Target: an N-acetyltransferase from Clostridia, possibly a single domain of it.

Target sequence (residues cited without a prefix): MSAKQIKGRPAGIVYFYLPWRGQKSVELGYWLGKQYWGQGIATRAAKQLCDYAFCTLNINRICASALEANTGSWRVMEKLGMRREGRFVKAIYQDGAFFDDLYYAVLREEYRLT

Starting antibody Fv (heavy chain H: and light chain L:, each numbered sequentially): VH: QVQLKQSDAELVKPGASVKISCKASGYDFTVGRMHWVKQKPEQGLDWIGYINLRYGTTKYNEKFKDKVTLTADKSSSTASMHLNSLTSEDSAVYFCKRIYDLRFYWGQGTTLTVSS VL: DILMTQSHKFMSTSVGDRVSITCKASQDIANWLAWYQQKPGRSPKVLIYSASYRATGVPDRFTGSGSGTDFTLTISNVQSEDLTDYFCQQGYEEPLTFGVGTKLELK

Predicted starting complex, target first:
Amino acid sequence: MSAKQIKGRPAGIVYFYLPWRGQKSVELGYWLGKQYWGQGIATRAAKQLCDYAFCTLNINRICASALEANTGSWRVMEKLGMRREGRFVKAIYQDGAFFDDLYYAVLREEYRLT
Amino acid sequence: QVQLKQSDAELVKPGASVKISCKASGYDFTVGRMHWVKQKPEQGLDWIGYINLRYGTTKYNEKFKDKVTLTADKSSSTASMHLNSLTSEDSAVYFCKRIYDLRFYWGQGTTLTVSS
Amino acid sequence: DILMTQSHKFMSTSVGDRVSITCKASQDIANWLAWYQQKPGRSPKVLIYSASYRATGVPDRFTGSGSGTDFTLTISNVQSEDLTDYFCQQGYEEPLTFGVGTKLELK
């Protein structure tokens, strides 16, 4: 798979950003405009992508970030077994305000399949 | 070679306590969670809970929280399940299991028989 | 708790046949479904995870399908060693729960 970025669209999609593929690392993304999605839809798509990355693409690490205020987004990361590795205080400027960004990751060796 | 080796079968009397151990070898013991599962004939499988092997934190199925205590000893690479106040309903085969590096590992099972 | 129902406790088949074992969840569990095989006196073995992914070393004749609440394990070209117990497990939320199993027997 080529290291191509799916540009930010307001549609509800789940994707990998692959500029880190040479490092065996990818970033999982899904869009805030669909933060009202039931947890099941986003969780299903994210699990399929993570399974594919680890099992088919031999990726070593998956990371993701979400605003702290976006509880639904980072709960998907926790359900996937990702661990919070960082909090970037007021790192995201959005809608006239500054927000904390939470950073999550999971390694191939610790990834839950069931 | 990655392996989970469980302690031998136990025959115990009602009211006693027992410890079932699960020794891991061939990999980094502290990665992930060790799960425990109970299997009775014709009643299927019950998930007991897990212990996070890095941090020692536990999660229990509510139906077992007053029966079971899970521990892990990093120095011996051994996870243990303690069962208290045994009754005949505790007679079962108990398994430890984990996932490591996309592979599935199960202990061989430990048969517990509680008989007066 | 999420109830996992396997509607057939026993199923009869012949070597060479195609058989489908079903599992129903009491709520949407997305694709967080695993299938296990267990032979008498042995530990369970994972066949399928995430509803449709075959575990390493599992023969191609085992396929998983479904999502949401309805799941199927299909065994094509049944072999004599396949005549044993199969059960599903959801990993969507705790407590993790299992179906009671389906025993596949020789017709």
């Amino acid at each position: 798979m080529s290291a191509k970025q799916i540009k930010g669209r307001p549609a509800g999609i789940v994707y990998f950003y692959l500029p880190w593929r040479g490092q065996k690392s990818v970033e999982l993304g899904y869009w805030l405009g669909k933060q009202y999605w039931g947890q099941g839809i986003a969780t299903r798509a994210a699990k399929q992508l993570c399974d594919y990355a680890f099992c088919t693409l031999n990726i070593n690490r998956i990371c993701a970030s979400a605003l702290e205020a976006n509880t639904g987004s980072w709960r998907v990361m926790e359900k996937l077994g990702m661990r919070r590795e960082g909090r970037f205080v007021k790192a995201i400027y959005q809608d006239g305000a500054f927000f904390d960004d939470l950073y999550y990751a999971v390694l191939r060796e610790e990834y839950r399949l069931t | 070679q990655v392996q989970l080796k469980q302690s031998d079968a136990e025959l115990v009397k009602p009211g006693a306590s027992v410890k079932i151990s699960c020794k891991a070898s061939g990999y980094d013991f502290t990665v992930g969670r060790m799960h425990w599962v109970k299997q009775k004939p014709e009643q299927g499988l019950d998930w007991i809970g897990y212990i996070n092997l890095r941090y020692g934190t536990t999660k229990y199925n509510e139906k077992f929280k007053d029966k079971v205590t899970l521990t892990a000893d990093k120095s011996s690479s051994t996870a243990s399940m303690h069962l208290n106040s045994l009754t005949s309903e505790d007679s079962a085969v108990y398994f430890c299991k984990r996932i490591y590096d996309l592979r599935f590992y199960w202990g061989q099972g430990t048969t517990l028989t509680v008989s007066s | 708790d999420i109830l996992m129902t396997q509607s057939h406790k026993f199923m009869s088949t012949s070597v060479g046949d195609r058989v489908s074992i079903t599992c129903k969840a009491s709520q949407d569990i997305a694709n967080w479904l695993a299938w296990y095989q267990q032979k008498p006196g042995r530990s369970p073995k994972v066949l399928i995870y995430s509803a449709s992914y075959r575990a390493t070393g599992v023969p191609d004749r085992f396929t998983g399908s479904g999502s949401g609440t309805d799941f199927t394990l299909t065994i094509s070209n049944v072999q004599s060693e396949d005549l044993t117990d199969y059960f599903c497990q959801q990993g969507y939320e705790e407590p993790l729960t299992f179906g009671v199993g389906t025993k596949l027997e020789l017709k």

All structures and effects on binding described here are computed, and none has been tested by experiment.

## Mutant 1: L:S50

What happens when L:S50→A removes a hydroxyl from CDR-L2?

Prediction: The effect is strongly negative. In the reference, for now the starting design, the serine hydrogen-bonds to K47 and D51 on a target helix. Alanine cannot do this, and the mutant finds no reliable binding position, which suggests that these bonds help anchor the antibody.

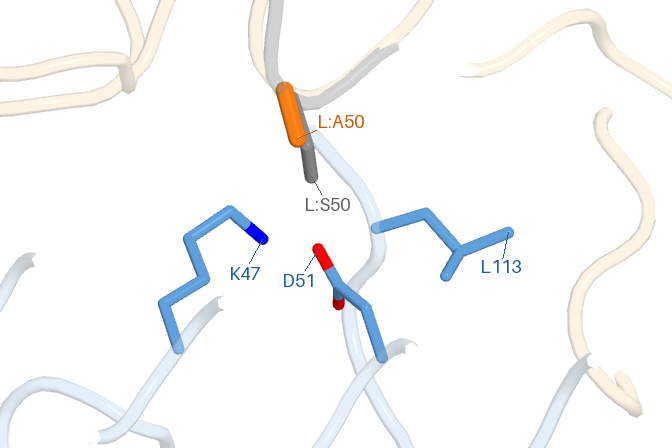
L:S50→A laid onto the reference pose near K47, D51 and L113, with the old side chain gray, the new one orange and target residues blue. Only one of the repeated predictions is pictured each time, with dashes for its possible hydrogen bonds; the description keeps to bonds found in a majority of the models.

## Mutant 2: L:Y53

Does the same loop tolerate losing another hydroxyl, through L:Y53→F?

Prediction: Binding is expected to stay about the same. Tyrosine rests against D51, whereas phenylalanine only grazes it, and elsewhere H:Y55 comes to lie against R83. This hydroxyl seems to matter little. The reference is unchanged.

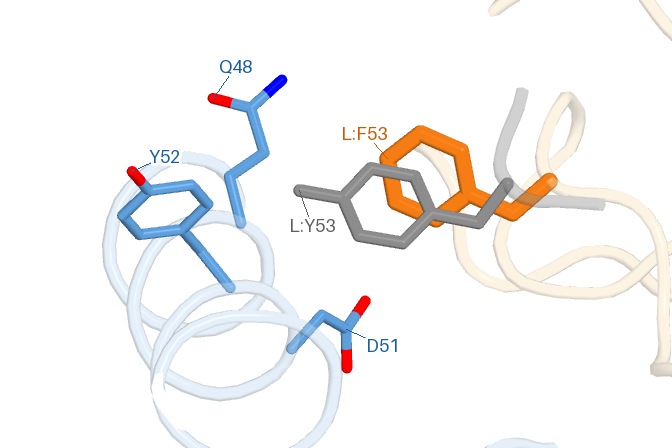
L:Y53→F beside Q48, D51 and Y52.

## Mutant 3: H:Y100

What does H:Y100→R, trading a ring for a positive charge, do in CDR-H3?

Prediction: It is predicted to boost binding, and the mutant becomes the reference. Both side chains merely brush E109, so direct contacts do not explain the gain. Arginine may benefit from longer-range attraction to the acidic E109 and E110, although no salt bridge appears.

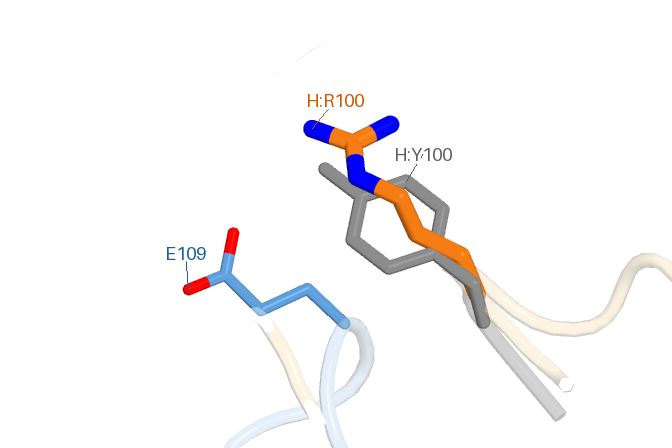
H:Y100→R near E109.

## Mutant 4: L:Q89

Can methionine stand in for a polar CDR-L3 residue, as in L:Q89→M?

Prediction: The modeled affinity hardly moves. Glutamine's hydrogen bond to the backbone of T114 gives way to packing against that residue. L:W32 also reaches T114 while L:A34 loses it, and L:S50 bonds to the L113 backbone. These exchanges may cancel out, and the reference keeps glutamine.

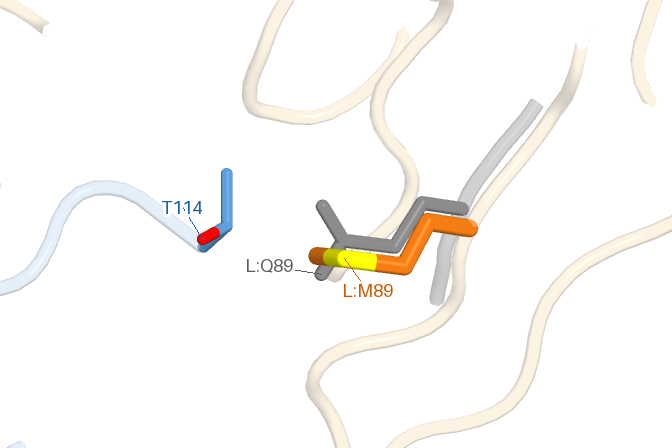
L:Q89→M next to T114.

## Mutant 5: L:Y49

How does the framework mutation L:Y49→F, just before CDR-L2, fare?

Prediction: The effect is positive, and this mutation joins H:Y100→R in the reference. Either ring lies against C55 and L113, so there is no new contact to credit. A purely nonpolar ring may suit these hydrophobic neighbors better than one carrying a hydroxyl.

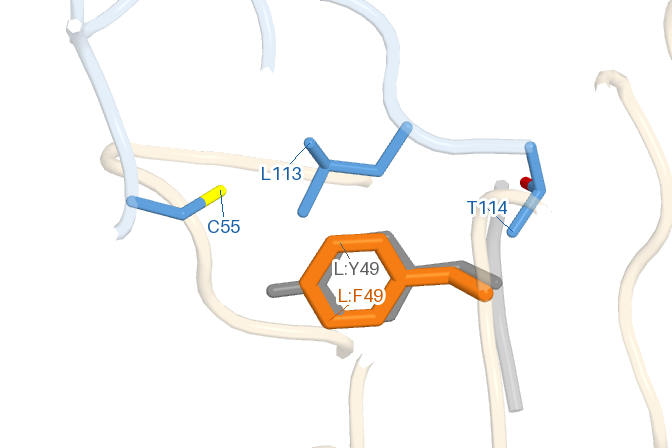
L:Y49→F with C55, L113 and T114.

## Mutant 6: L:S50

Histidine can also form hydrogen bonds, so what should we expect of L:S50→H?

Prediction: It is predicted to diminish binding sharply, and the reference stands. Where serine bonds to K47 and D51, histidine leaves the complex without a dependable pose. Taken with the alanine result, this suggests that the site needs a side chain that is both polar and small.

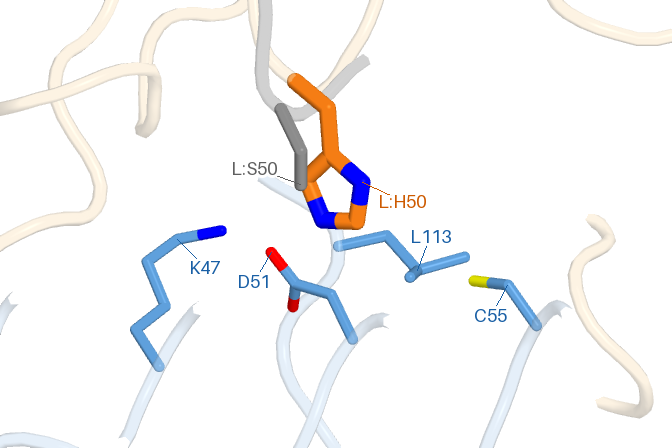
L:S50→H near K47, D51, C55 and L113.

## Mutant 7: H:R33, L:I29 and L:F49

What is the net result of H:R33→E + L:I29→V + L:F49→Y, which alters CDR-H1, CDR-L1 and the framework?

Prediction: Affinity is computed to be much lower, and none of the mutations is kept. H:E33 does turn a like-charge encounter with R112 into a salt bridge. However, L:Y49 holds L113 without C55, L:Y53 also leaves C55, and L:N31 loses its hydrogen bonds to K47 and D51. H:D28 ends up near the similarly charged E109.

Neither residue at L:29 makes steady contact with the target, though a smaller one could shift its loop. With three mutations at once, we cannot assign the loss to any one.

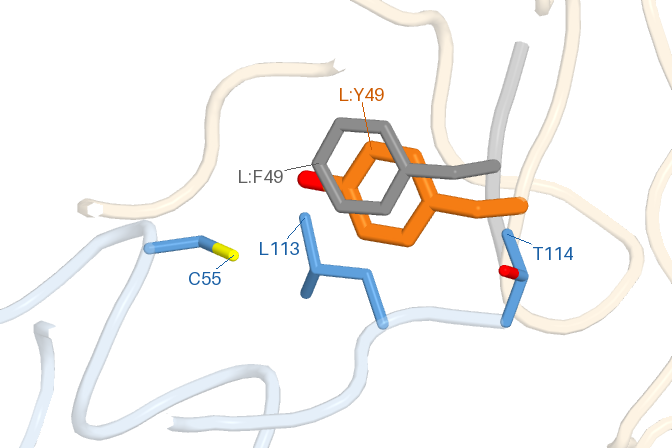
L:F49→Y, one of the three mutations, with C55, L113 and T114.

## Mutant 8: L:L96

What follows when L:L96→R puts a long, charged side chain into CDR-L3?

Prediction: The effect on binding is essentially neutral. Leucine scarcely reaches T114, while arginine hydrogen-bonds to its backbone. But the new charge sits near R112, against which H:R33 now packs too. Repulsion among the arginines may offset the bond. The reference retains leucine.

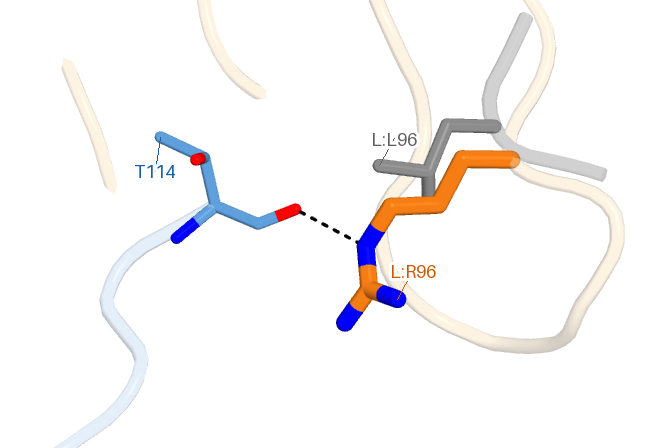
L:L96→R beside T114.

## Mutant 9: H:Y55

How much does the ring in CDR-H2 count when H:Y55→M replaces it?

Prediction: Affinity is expected to be similar, so the reference stays. Tyrosine only skims R83, and methionine has no lasting contact with the target. There seems to be little to lose at this edge of the interface.

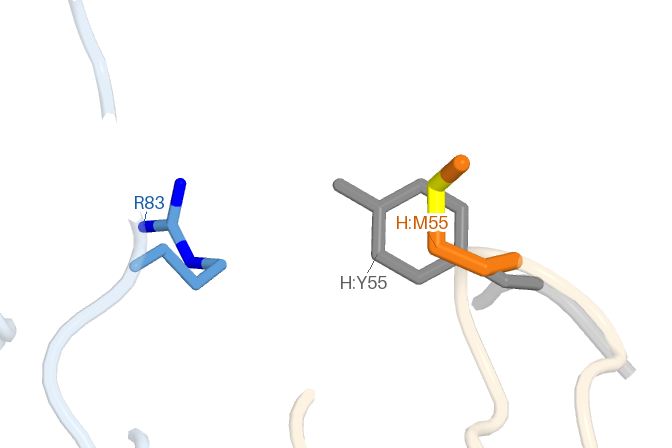
H:Y55→M near R83.

## Mutant 10: L:W32

What if L:W32→L keeps this CDR-L1 position hydrophobic but makes it smaller?

Prediction: The effect is markedly negative, and tryptophan remains in the reference. Its broad ring spans T43 and K47 on one helix and K79 and L80 on another, while leucine covers only the first pair. L:D28 also loses its salt bridge to R44, and L:N31 trades hydrogen bonds to K47 and D51 for packing on R44 and K47.

A new contact between H:I99 and R112 does not make up for this. The tryptophan probably both fills the space between the helices and steadies its own loop.

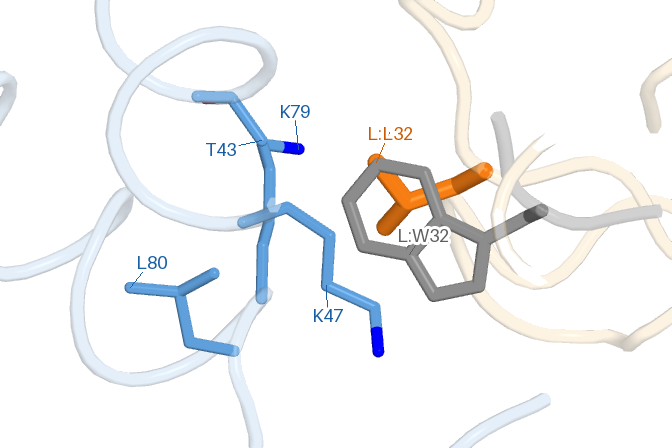
L:W32→L among T43, K47, K79 and L80.

## Mutant 11: H:R33, H:F104 and L:A30

Where does H:R33→W + H:F104→I + L:A30→E lead, with changes in CDR-H1, CDR-H3 and CDR-L1?

Prediction: The combination is predicted to diminish binding and is not carried forward. H:W33 removes the like charge near R112 and bonds to the E110 backbone. L:E30 adds T43 to alanine's contact with R44, but forms no salt bridge. H:I104 keeps L113 and gives up phenylalanine's contact with T114.

Elsewhere, H:R54 pairs with E109, L:W32 reaches R112, and L:N31 packs on K47 instead of bonding to it. H:V31 leaves E110, and H:L102 leaves L113. Looser packing around the target's tail could be the cost, but no mutation is isolated.

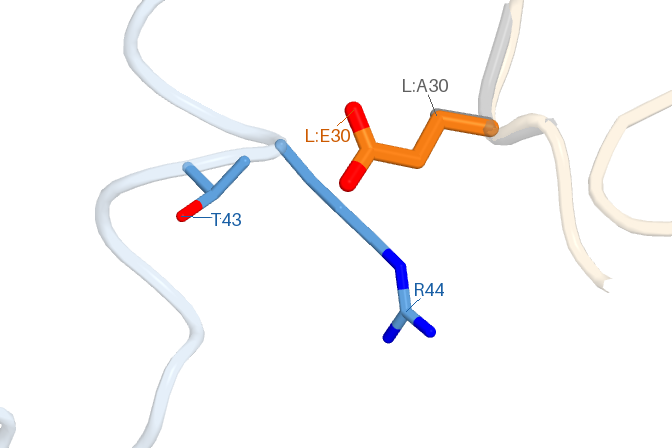
L:A30→E, one of the three mutations, with T43 and R44.

## Mutant 12: H:R33, L:E93 and L:L96

How do two familiar mutations behave alongside a new one in CDR-L3, in H:R33→E + L:E93→N + L:L96→R?

Prediction: Modeled affinity is higher, and all three enter the reference. H:E33 forms a salt bridge with R112 in place of the like-charge pairing, and H:Y50 gains a hydrogen bond to R112. L:N93 hydrogen-bonds to K79, which glutamate hardly reached. L:R96 again bonds to the T114 backbone while lying near R112, and H:L102 loses contact with Y111.

L:L96→R was neutral alone, and H:R33→E was part of an unfavorable mutant. Together they may work because the glutamate eases the crowding of positive charge, but L:E93→N could contribute as well, so the credit belongs to the set.

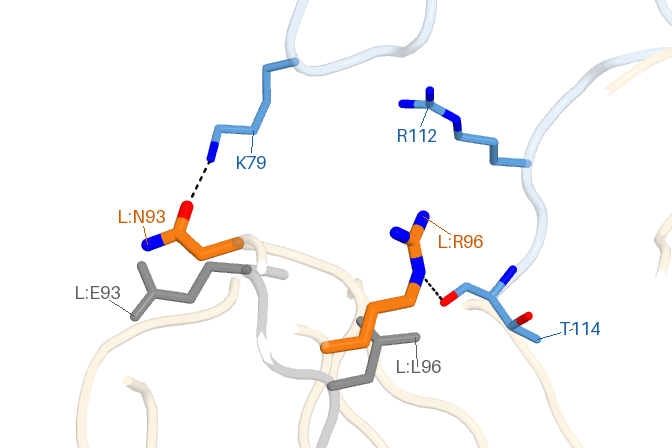
L:L96→R and L:E93→N with K79, R112 and T114.

## Mutant 13: L:S50

What about L:S50→Y, which keeps a hydroxyl but mounts it on a ring?

Prediction: Affinity is expected to be far lower, and the reference keeps serine. Once more, replacing the partner of K47 and D51 yields no trustworthy pose. Alanine lacks the hydroxyl, while histidine and tyrosine are probably too bulky to place a polar group where serine does.

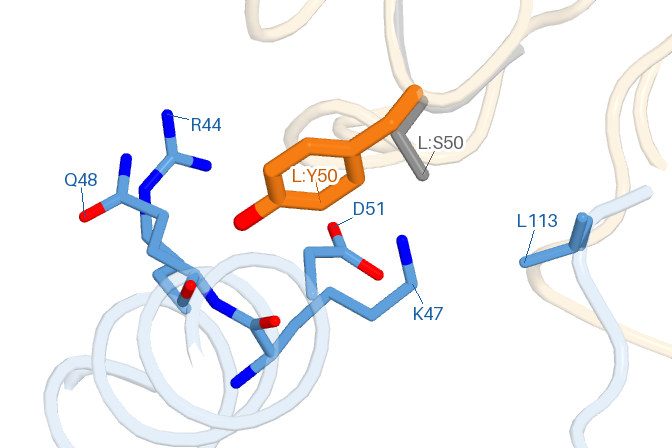
L:S50→Y laid onto the reference pose near R44, K47, Q48, D51 and L113.

## Mutant 14: H:L53

What comes of restricting the CDR-H2 backbone with H:L53→P?

Prediction: Binding is computed to be nearly unchanged, and the mutation is not adopted. Neither residue touches the target consistently, although H:I99 picks up a contact with R112. The loop appears to accommodate proline.

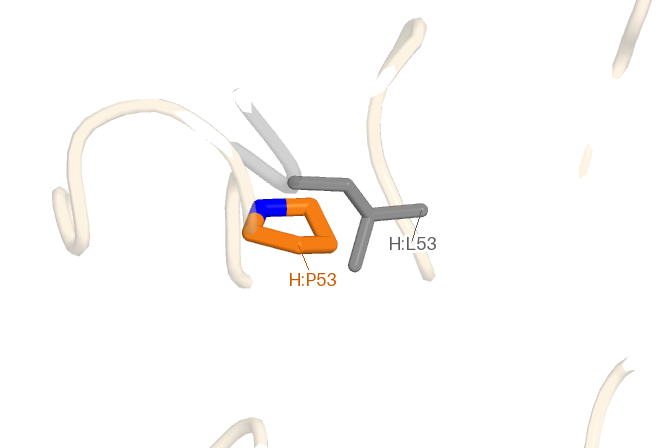
H:L53→P, with no target residue close enough to be drawn.

## Mutant 15: H:D101, L:A30 and L:F49

How does H:D101→N + L:A30→I + L:F49→Y, spread over CDR-H3, CDR-L1 and the framework, compare with the reference?

Prediction: There is no clear effect either way, and the reference is retained. H:N101 gives up aspartate's salt bridge to R108 but preserves the backbone hydrogen bond with E109 and packs against that residue. L:I30 extends the contact with R44 to T43, and L:Y49 lies against C55 and L113 as phenylalanine does. Added packing might balance losses elsewhere, so we cannot conclude that the salt bridge is dispensable.

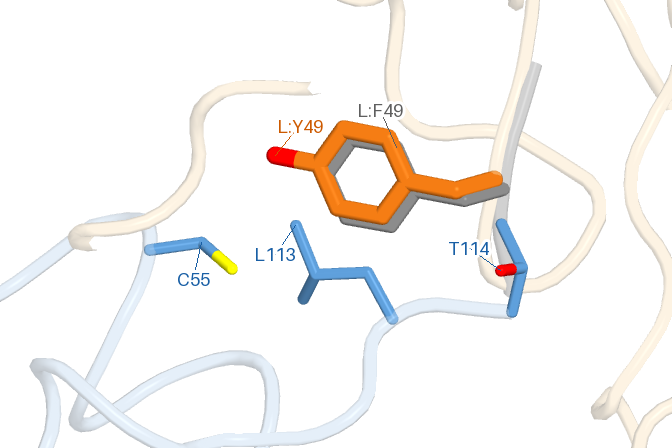
L:F49→Y, one of the three mutations, beside C55, L113 and T114.

## What the target asks of a binder

The best design is mutant 12, which differs from the start by H:R33→E + H:Y100→R + L:Y49→F + L:E93→N + L:L96→R. Its predicted affinity is far higher than that of the starting design, and its interface is modeled with moderate confidence.

Final sequence: VH: QVQLKQSDAELVKPGASVKISCKASGYDFTVGEMHWVKQKPEQGLDWIGYINLRYGTTKYNEKFKDKVTLTADKSSSTASMHLNSLTSEDSAVYFCKRIRDLRFYWGQGTTLTVSS VL: DILMTQSHKFMSTSVGDRVSITCKASQDIANWLAWYQQKPGRSPKVLIFSASYRATGVPDRFTGSGSGTDFTLTISNVQSEDLTDYFCQQGYNEPRTFGVGTKLELK

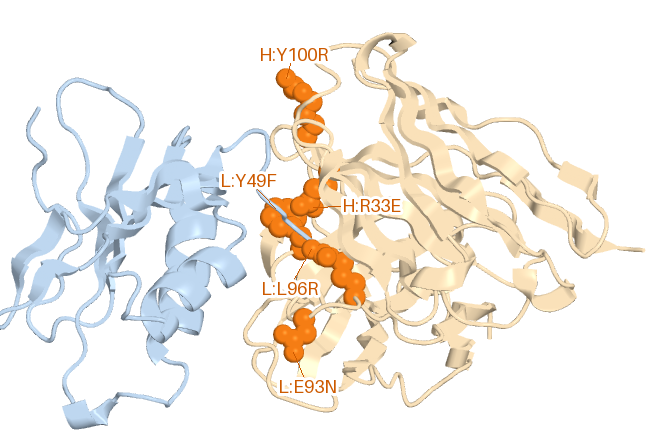
The final complex, with the target pale blue, the antibody pale orange and the side chains that differ from the start as orange spheres.

On the target's helices, the predictions most clearly favor a small hydroxyl side chain at L:50, facing K47 and D51, and a broad aromatic at L:32, reaching from T43 and K47 to K79 and L80. L:N31 and L:D28 add polar contacts there. For the hydrophobic patch around C55 and L113, phenylalanine is preferred at L:49, with H:L102 and H:F104 supplying further packing.

Along the target's tail, the favored design matches charges: H:E33 meets R112, H:D101 meets R108, and H:R54 meets E109. Arginine is also favored at H:100, for less certain reasons. L:Q89 and L:R96 bond to the T114 backbone and L:N93 to K79, though H:E33, L:N93 and L:R96 are supported only as a group.

The predictions argue against removing the hydroxyl or adding bulk at L:50, shrinking L:W32, and combinations that disturb the hydrogen bonds of L:N31. They leave more freedom at H:53, H:55 and L:53, where the substitutions tried make little difference.